# Designing a nanobody against an IrrE N-terminal-like domain-containing protein

The target was an IrrE N-terminal-like domain-containing protein from Actinomycetes.

Target sequence: MAASKFTKAYAKRIAEEERAELGYDLFQPLDPYLLAEHHGIHVFTLTDLASEGGVIQEAHAYFTNTRPAAFSGALLPIGTGHAIVVNSAHPAVRLRSTVAHELAHVLLEHEFTTTLHLSGRCRQSDSAQEDQAAELSGELLIPRDAAVRSALKQHDNDWVASTFEVSIEFARWRMNATGARTVAARARAKAAR

Starting nanobody, numbered sequentially along the chain: EVQLQASGGGLVQAGGSLRLSCAASGSKFSIYSWAWYRQSPGKERELVAKSNDGSTAYADSVKGRFTISNDAAKNTVDLQMNSLKPEDTAVYYCNAKVQYKYGGILRRQDVWGQGTQVTVSS

Predicted starting complex, target first:
Amino acid sequence: MAASKFTKAYAKRIAEEERAELGYDLFQPLDPYLLAEHHGIHVFTLTDLASEGGVIQEAHAYFTNTRPAAFSGALLPIGTGHAIVVNSAHPAVRLRSTVAHELAHVLLEHEFTTTLHLSGRCRQSDSAQEDQAAELSGELLIPRDAAVRSALKQHDNDWVASTFEVSIEFARWRMNATGARTVAARARAKAAR
Amino acid sequence: EVQLQASGGGLVQAGGSLRLSCAASGSKFSIYSWAWYRQSPGKERELVAKSNDGSTAYADSVKGRFTISNDAAKNTVDLQMNSLKPEDTAVYYCNAKVQYKYGGILRRQDVWGQGTQVTVSS
Repeated sequence: MAASKFTKAYAKRIAEEERAELGYDLFQPLDPYLLAEHHGIHVFTLTDLASEGGVIQEAHAYFTNTRPAAFSGALLPIGTGHAIVVNSAHPAVRLRSTVAHELAHVLLEHEFTTTLHLSGRCRQSDSAQEDQAAELSGELLIPRDAAVRSALKQHDNDWVASTFEVSIEFARWRMNATGARTVAARARAKAAR
Repeated sequence: EVQLQASGGGLVQAGGSLRLSCAASGSKFSIYSWAWYRQSPGKERELVAKSNDGSTAYADSVKGRFTISNDAAKNTVDLQMNSLKPEDTAVYYCNAKVQYKYGGILRRQDVWGQGTQVTVSS
């Protein structure tokens, strides 16, 4: 029921509010670590989490037996709040999008029966929530309005990735997902008439 | 704790070239984004070029003339400035965004160099 009320407009509104609270202009790259801190959420690597204690021994044992490349990030309950765990073997720009994605689940108040991305089956059963988190984290990192304006200026994916401090793969995905280049092409064609 | 030192500025005639360099020093950090900014007298500081994990972005006014590049092993970033114009006259500042750990928690720091004067004469 709650998932059917999610819209791209809703995600845009949330992202605008979060960016405004942190003082970001439209083309400023959002710092997901600062956003996490703003929400009282600490970001750990798996190794650091194990050093903090054995509270999540089952999770630690699982990650120890799993290939590091298969693990991206997880949201863990800690007392009444949350913590984010990331794979430090991933490039820094990928960690930024991973943190933003996990924060999107918190901002959307998604319920997890499993707060770890340990199973493809669990991920598939929550596919609507993953799509919603991807849309909100995309809006947080590269606002649609910024994507459209970048496309109007004919900026390539390298420009977008560098400007918003994300991977080239994330920038390509976001520019495609927003339809920004199609919108820009239509606007240019209309203006030429 | 991370410090940036910029160098390579100076006086050059229009049409000439300069190469700016910026080196990061400190311990136990990684840099994920480099940038060059400039500030002319009476104007706001403006972005010139940015480099992020191999991706680059340039201000329209410098496209095709300036090239940003970095060396991760040396923790340096360069700005090759060709076909210089008098309007490129400014103080140039390097900037780095640094990822580090404090108490096991991943954090970010925004670090600025002191600036280096570039003057382009007619």

All structures and changes in binding were computed, and none was measured.

1. The predicted effect of D53E, Q99L and R108E on affinity was strongly detrimental. In the starting design, D53 in CDR2 lay against target V93, while in CDR3, Q99 hydrogen-bonded to target Y33 and R108 formed a salt bridge with target D31. The variant had no reliable binding pose, leaving the cause unclear.

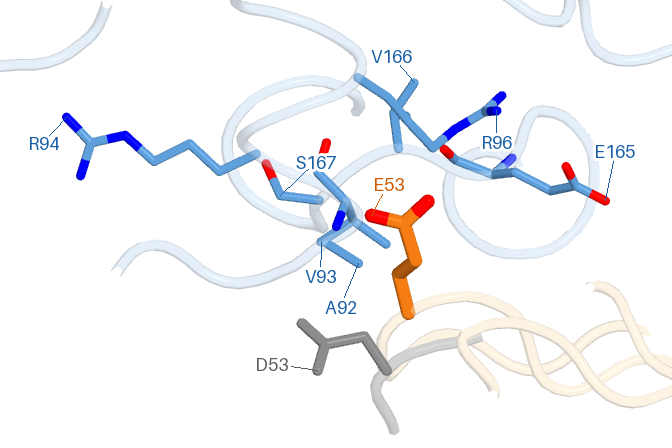
D53E laid onto the earlier pose near target V93 and R96, with the old side chain gray, the new one orange and target residues blue. Dashes in these pictures mark polar contacts in a single prediction; some don't hold up in repeat predictions, and the text doesn't count them.

2. With S55R, A57I and L106V, the computed outcome was a steep decline in binding. In CDR2, S55 had hydrogen-bonded to target D158 and A57 had rested on target W159. In CDR3, L106 had packed against target Y33, V43 and T45. Branched replacements may have fitted poorly, but no dependable pose emerged.

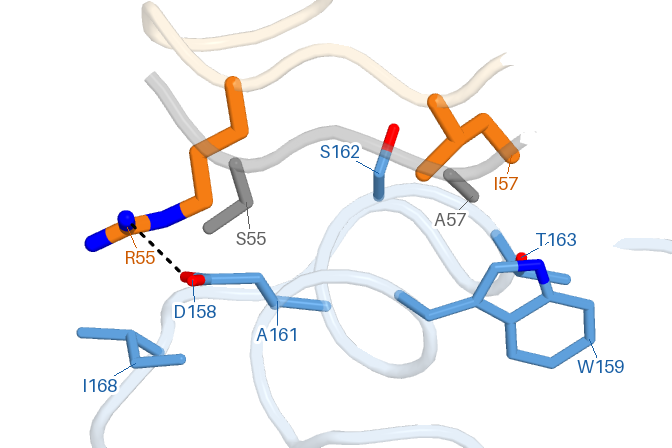
S55R and A57I near target D158, W159 and S162.

3. For the A57Y, G104M and I105Y variant, predicted binding strength shrank sharply. In CDR3, G104 had only grazed the target, whereas I105 had packed on target H42 and F44. Every swap added bulk, so crowding was plausible, although the complex could not be modelled with confidence.

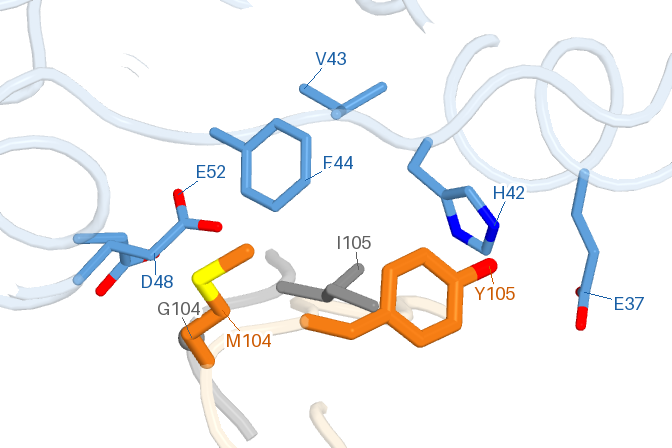
I105Y and G104M near target H42, V43 and F44.

4. The expected effect of K50T, N52E and A57L was very harmful. In CDR2, K50 had formed a salt bridge with target E165, and N52 had hydrogen-bonded to the backbone of target A161 and V166. The pose was uncertain, but removing a positive charge and adding a negative one beside E165 probably hurt.

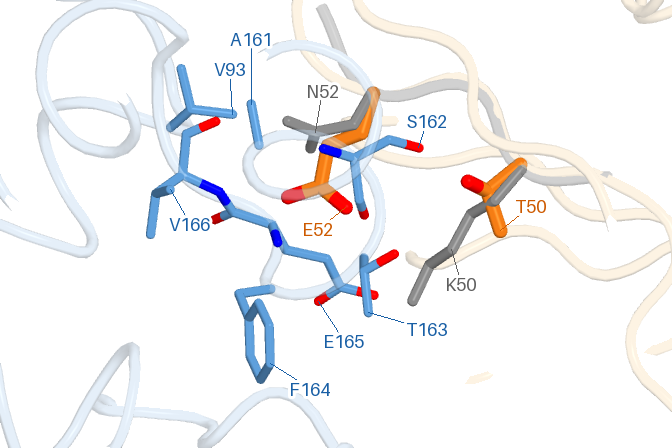
N52E and K50T laid onto the earlier pose near target S162 and E165.

5. T56S and L106F brought a large predicted decline. Binder position 56 traded its backbone hydrogen bond with target W159 for one with S162. F106 kept leucine's packing partners but lost the backbone bond to target V43, suggesting that the ring displaced the loop. In CDR1, Y32 also lost its hydrogen bond to target R96.

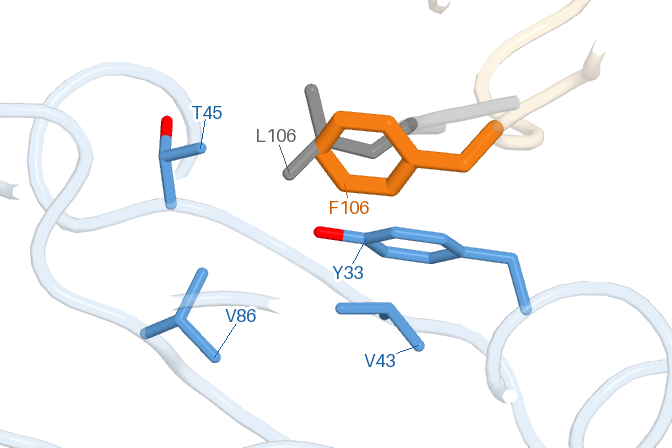
L106F near target Y33, V43 and T45.

6. With Y32H and D53E, modelled binding weakened. Y32 had packed on target A92, R96 and E165 and hydrogen-bonded to R96. Histidine bonded to E165 instead and packed only on A92 and R96, while E53 kept the contact with target V93. The smaller ring may have covered this patch less well.

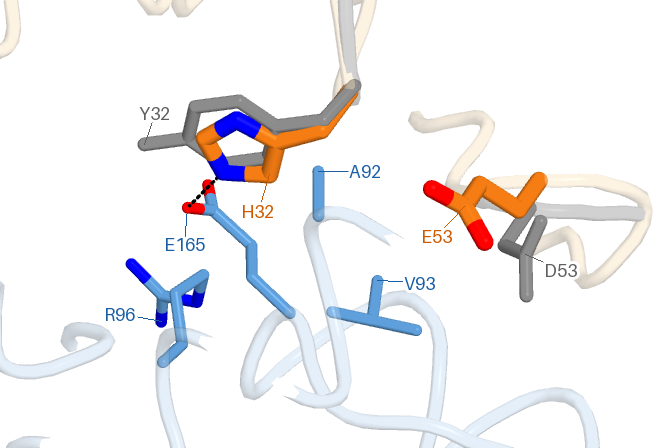
Y32H and D53E near target A92, V93, R96 and E165.

7. The predicted effect of K97R and R107K, both in CDR3, was beneficial. R97 preserved the packing and salt bridge with target E165, whereas K107 barely reached target E37, arginine's former salt-bridge partner. These contacts did not explain the gain. The variant became the working design.

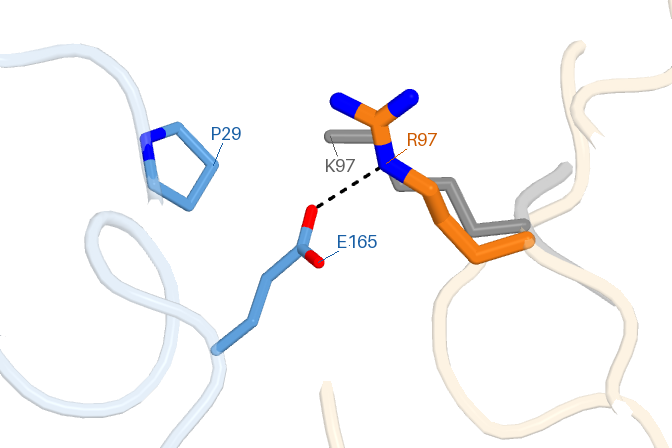
K97R near target P29 and E165.

8. Y32F, K50Q and N52D led to a severe computed decline, with no trustworthy pose. Phenylalanine kept an aromatic ring at position 32, but Q50 could not form a salt bridge with target E165, and D52 added an acid beside it. As in design 4, unfavorable charge was a likely cause.

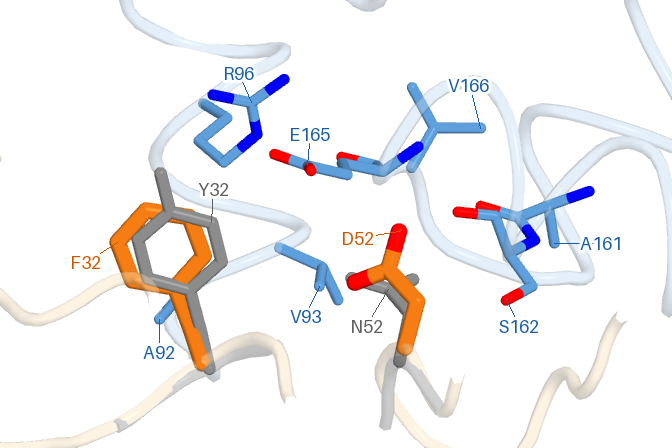
N52D and Y32F laid onto the earlier pose near target R96, S162 and E165.

9. For D53E and R108N, predicted binding grew stronger. E53 still lay against target V93. N108 replaced the salt bridge to target D31 with a hydrogen bond and added packing on target Y33, while binder Y32 gained a hydrogen bond to target E165. A neutral side chain may have suited position 108 better. Both swaps joined the working design.

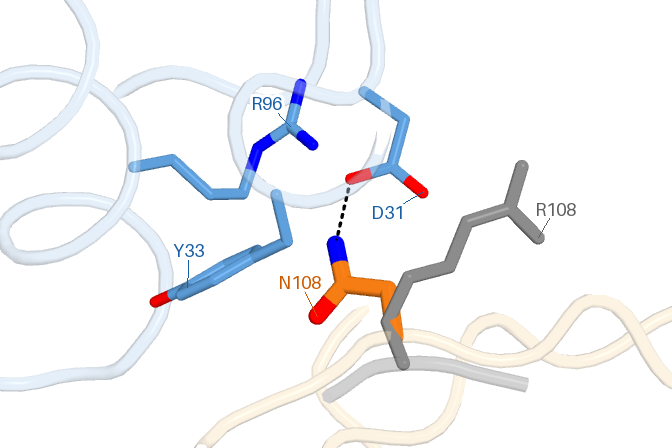
R108N near target D31, Y33 and R96.

10. The expected effect of Y32D and R97Q was strongly detrimental, and the variant could not be placed reliably. Both original residues had contacted target E165. Replacing the ring with an acid while removing the positive charge probably left that glutamate poorly matched.

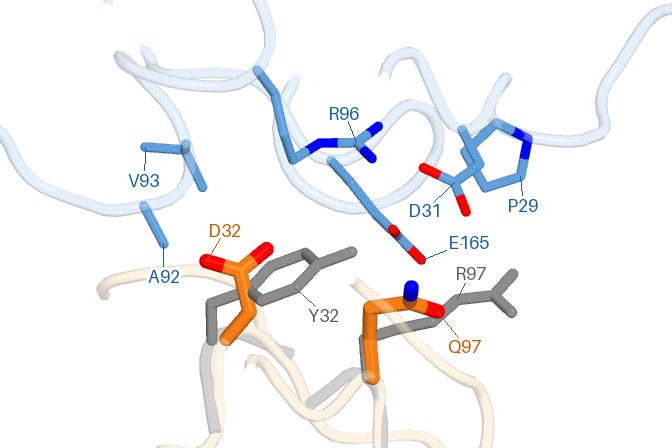
Y32D and R97Q laid onto the earlier pose near target R96 and E165.

11. S55R and K101S produced essentially no change in predicted binding. R55 turned the hydrogen bond with target D158 into a salt bridge and reached target I168. In CDR3, S101 made the opposite trade with target D48, from salt bridge to hydrogen bond. The effects may have cancelled, and neither swap was kept.

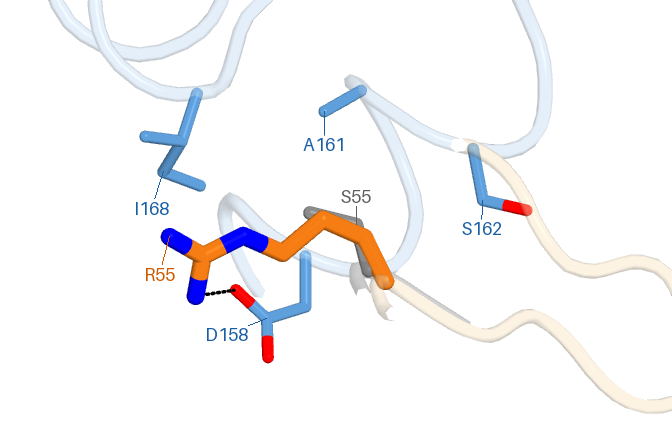
S55R near target D158, S162 and I168.

12. For R97L and L106T, computed binding strength fell steeply. Leucine could not supply R97's salt bridge to target E165, and threonine offered less nonpolar surface than L106 had presented to target Y33 and V43. Either could have mattered, but no convincing pose was found.

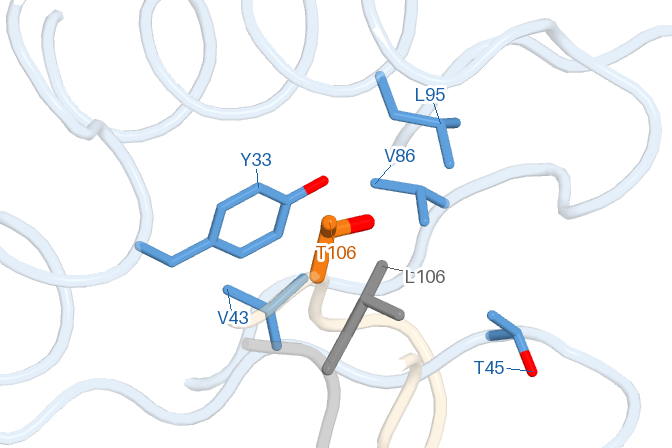
L106T laid onto the earlier pose near target Y33, V43 and T45.

13. The predicted effect of S55R, K101S and N108K was very harmful. R55 and S101 behaved much as in design 11, which differed only at position 108, so the lysine was implicated. K108 formed a salt bridge with target D31 but lost the packing on target Y33. Its positive charge may also have been unwelcome near target R96.

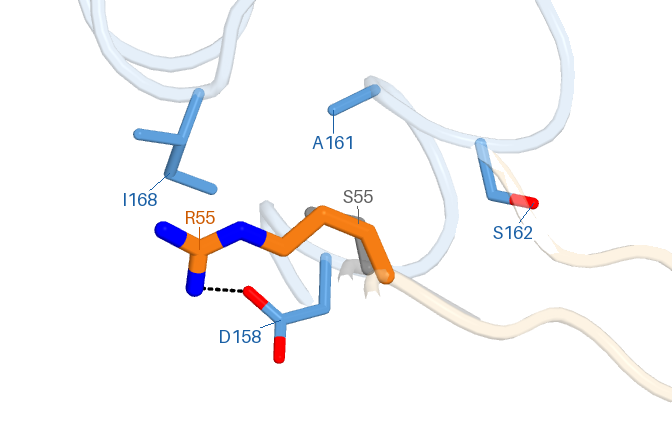
S55R near target D158, A161 and I168.

14. With T56L, R97E and G103A, the modelled outcome was a large decline and an unresolved pose. T56 had bonded to target W159 through its backbone, and G103 in CDR3 had made no steady contact. The charge reversal at 97, facing target E165, was the likeliest culprit.

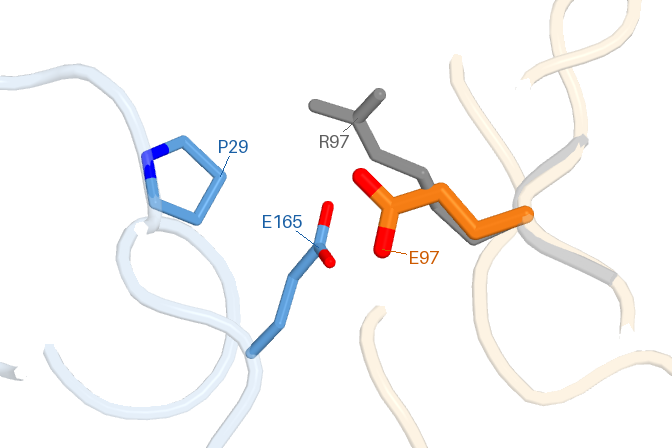
R97E laid onto the earlier pose near target P29 and E165.

15. For Y32K and I105L, predicted binding weakened greatly. L105 retained the packing on target H42 and F44. K32 touched only target A92, giving up tyrosine's packing and hydrogen bonds with R96 and E165. This suggested that the patch needed a ring more than another positive charge.

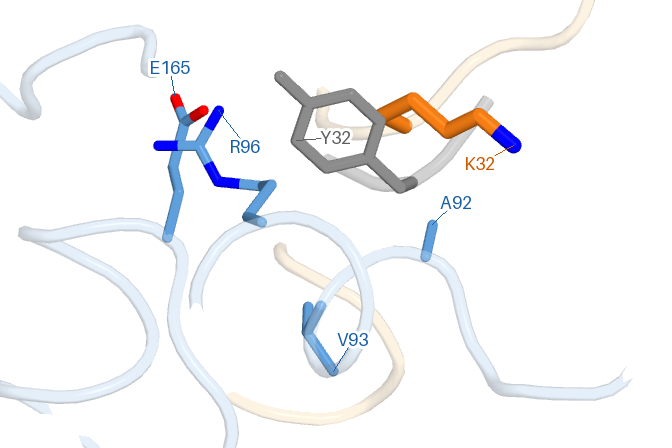
Y32K near target A92, R96 and E165.

16. The computed effect of Y32F, N52V and N108E was beneficial. F32 and V52 kept their predecessors' packing while giving up the hydrogen bonds. E108 stayed against target Y33 and formed a salt bridge with target R96, despite lying near the acidic D31 and E165. Binder R97 gained a salt bridge to D31, perhaps easing that repulsion. F32 and E108 had each appeared in a much poorer design, so context probably mattered. All three swaps entered the working design.

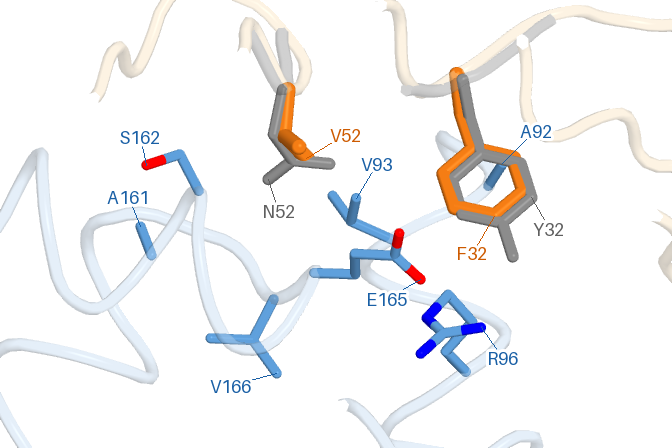
Y32F and N52V near target A92, R96, S162 and E165.

17. V52A and A57P caused a steep predicted decline. A52 still touched target S162 but no longer reached E165. P57 stayed on target W159 but, lacking a backbone NH, lost the hydrogen bond to S162. Binder E53 and S55 also lost hydrogen bonds, suggesting that CDR2 had shifted.

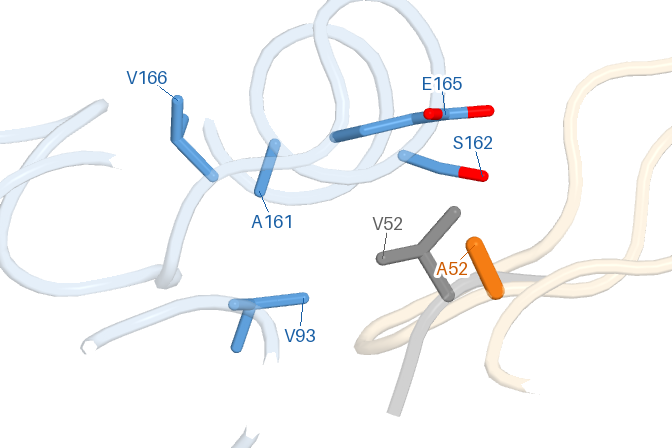
V52A near target S162 and E165.

18. For S55Y and L106D, expected binding strength shrank. Y55 reached target I168 but lost the hydrogen bond to D158. D106 kept the backbone bond with target V43, yet lost the packing on T45 and brought a negative charge near target D48, a probable source of repulsion.

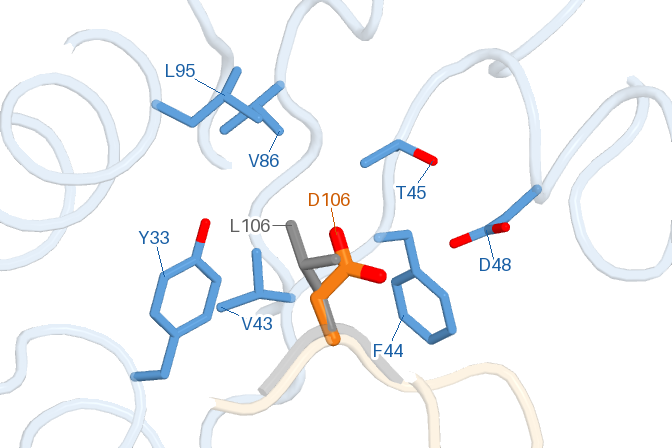
L106D near target Y33, V43, T45 and D48.

Design 16 was the best overall and was predicted to bind far better than the start. It carried Y32F, N52V, D53E, K97R, R107K and R108E, and its interface was modelled with confidence.

Final sequence: EVQLQASGGGLVQAGGSLRLSCAASGSKFSIFSWAWYRQSPGKERELVAKSVEGSTAYADSVKGRFTISNDAAKNTVDLQMNSLKPEDTAVYYCNARVQYKYGGILKEQDVWGQGTQVTVSS

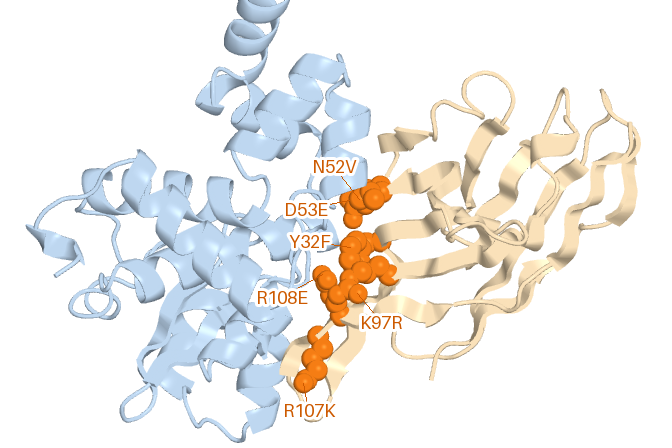
The final complex, with the target pale blue, the binder pale orange and side chains that differ from the start as orange spheres.

Most swaps were tested in groups, so the preferences at single positions remained inferences. The predictions favored a six-membered aromatic ring at binder position 32, covering target A92, R96 and E165. They also favored positive charge at 50 and 97, serving target E165 and D31. Every design that removed either charge lost its reliable pose.

In CDR2, the models favored valine or asparagine at 52 against target S162 and E165, a hydrogen-bond donor at 55 for target D158, and a small alanine at 57 against target W159. In CDR3, they favored isoleucine at 105 on target H42 and F44, and leucine at 106 on target Y33, V43 and T45, with its backbone bonded to V43. Position 108 did best with asparagine or, in the final setting, glutamate, both packing on target Y33.

The predictions argued against charged residues at 32, acids at 52, 97 or 106, bulk or proline at 57, and lysine at 108, where even a new salt bridge came with weaker modelled binding.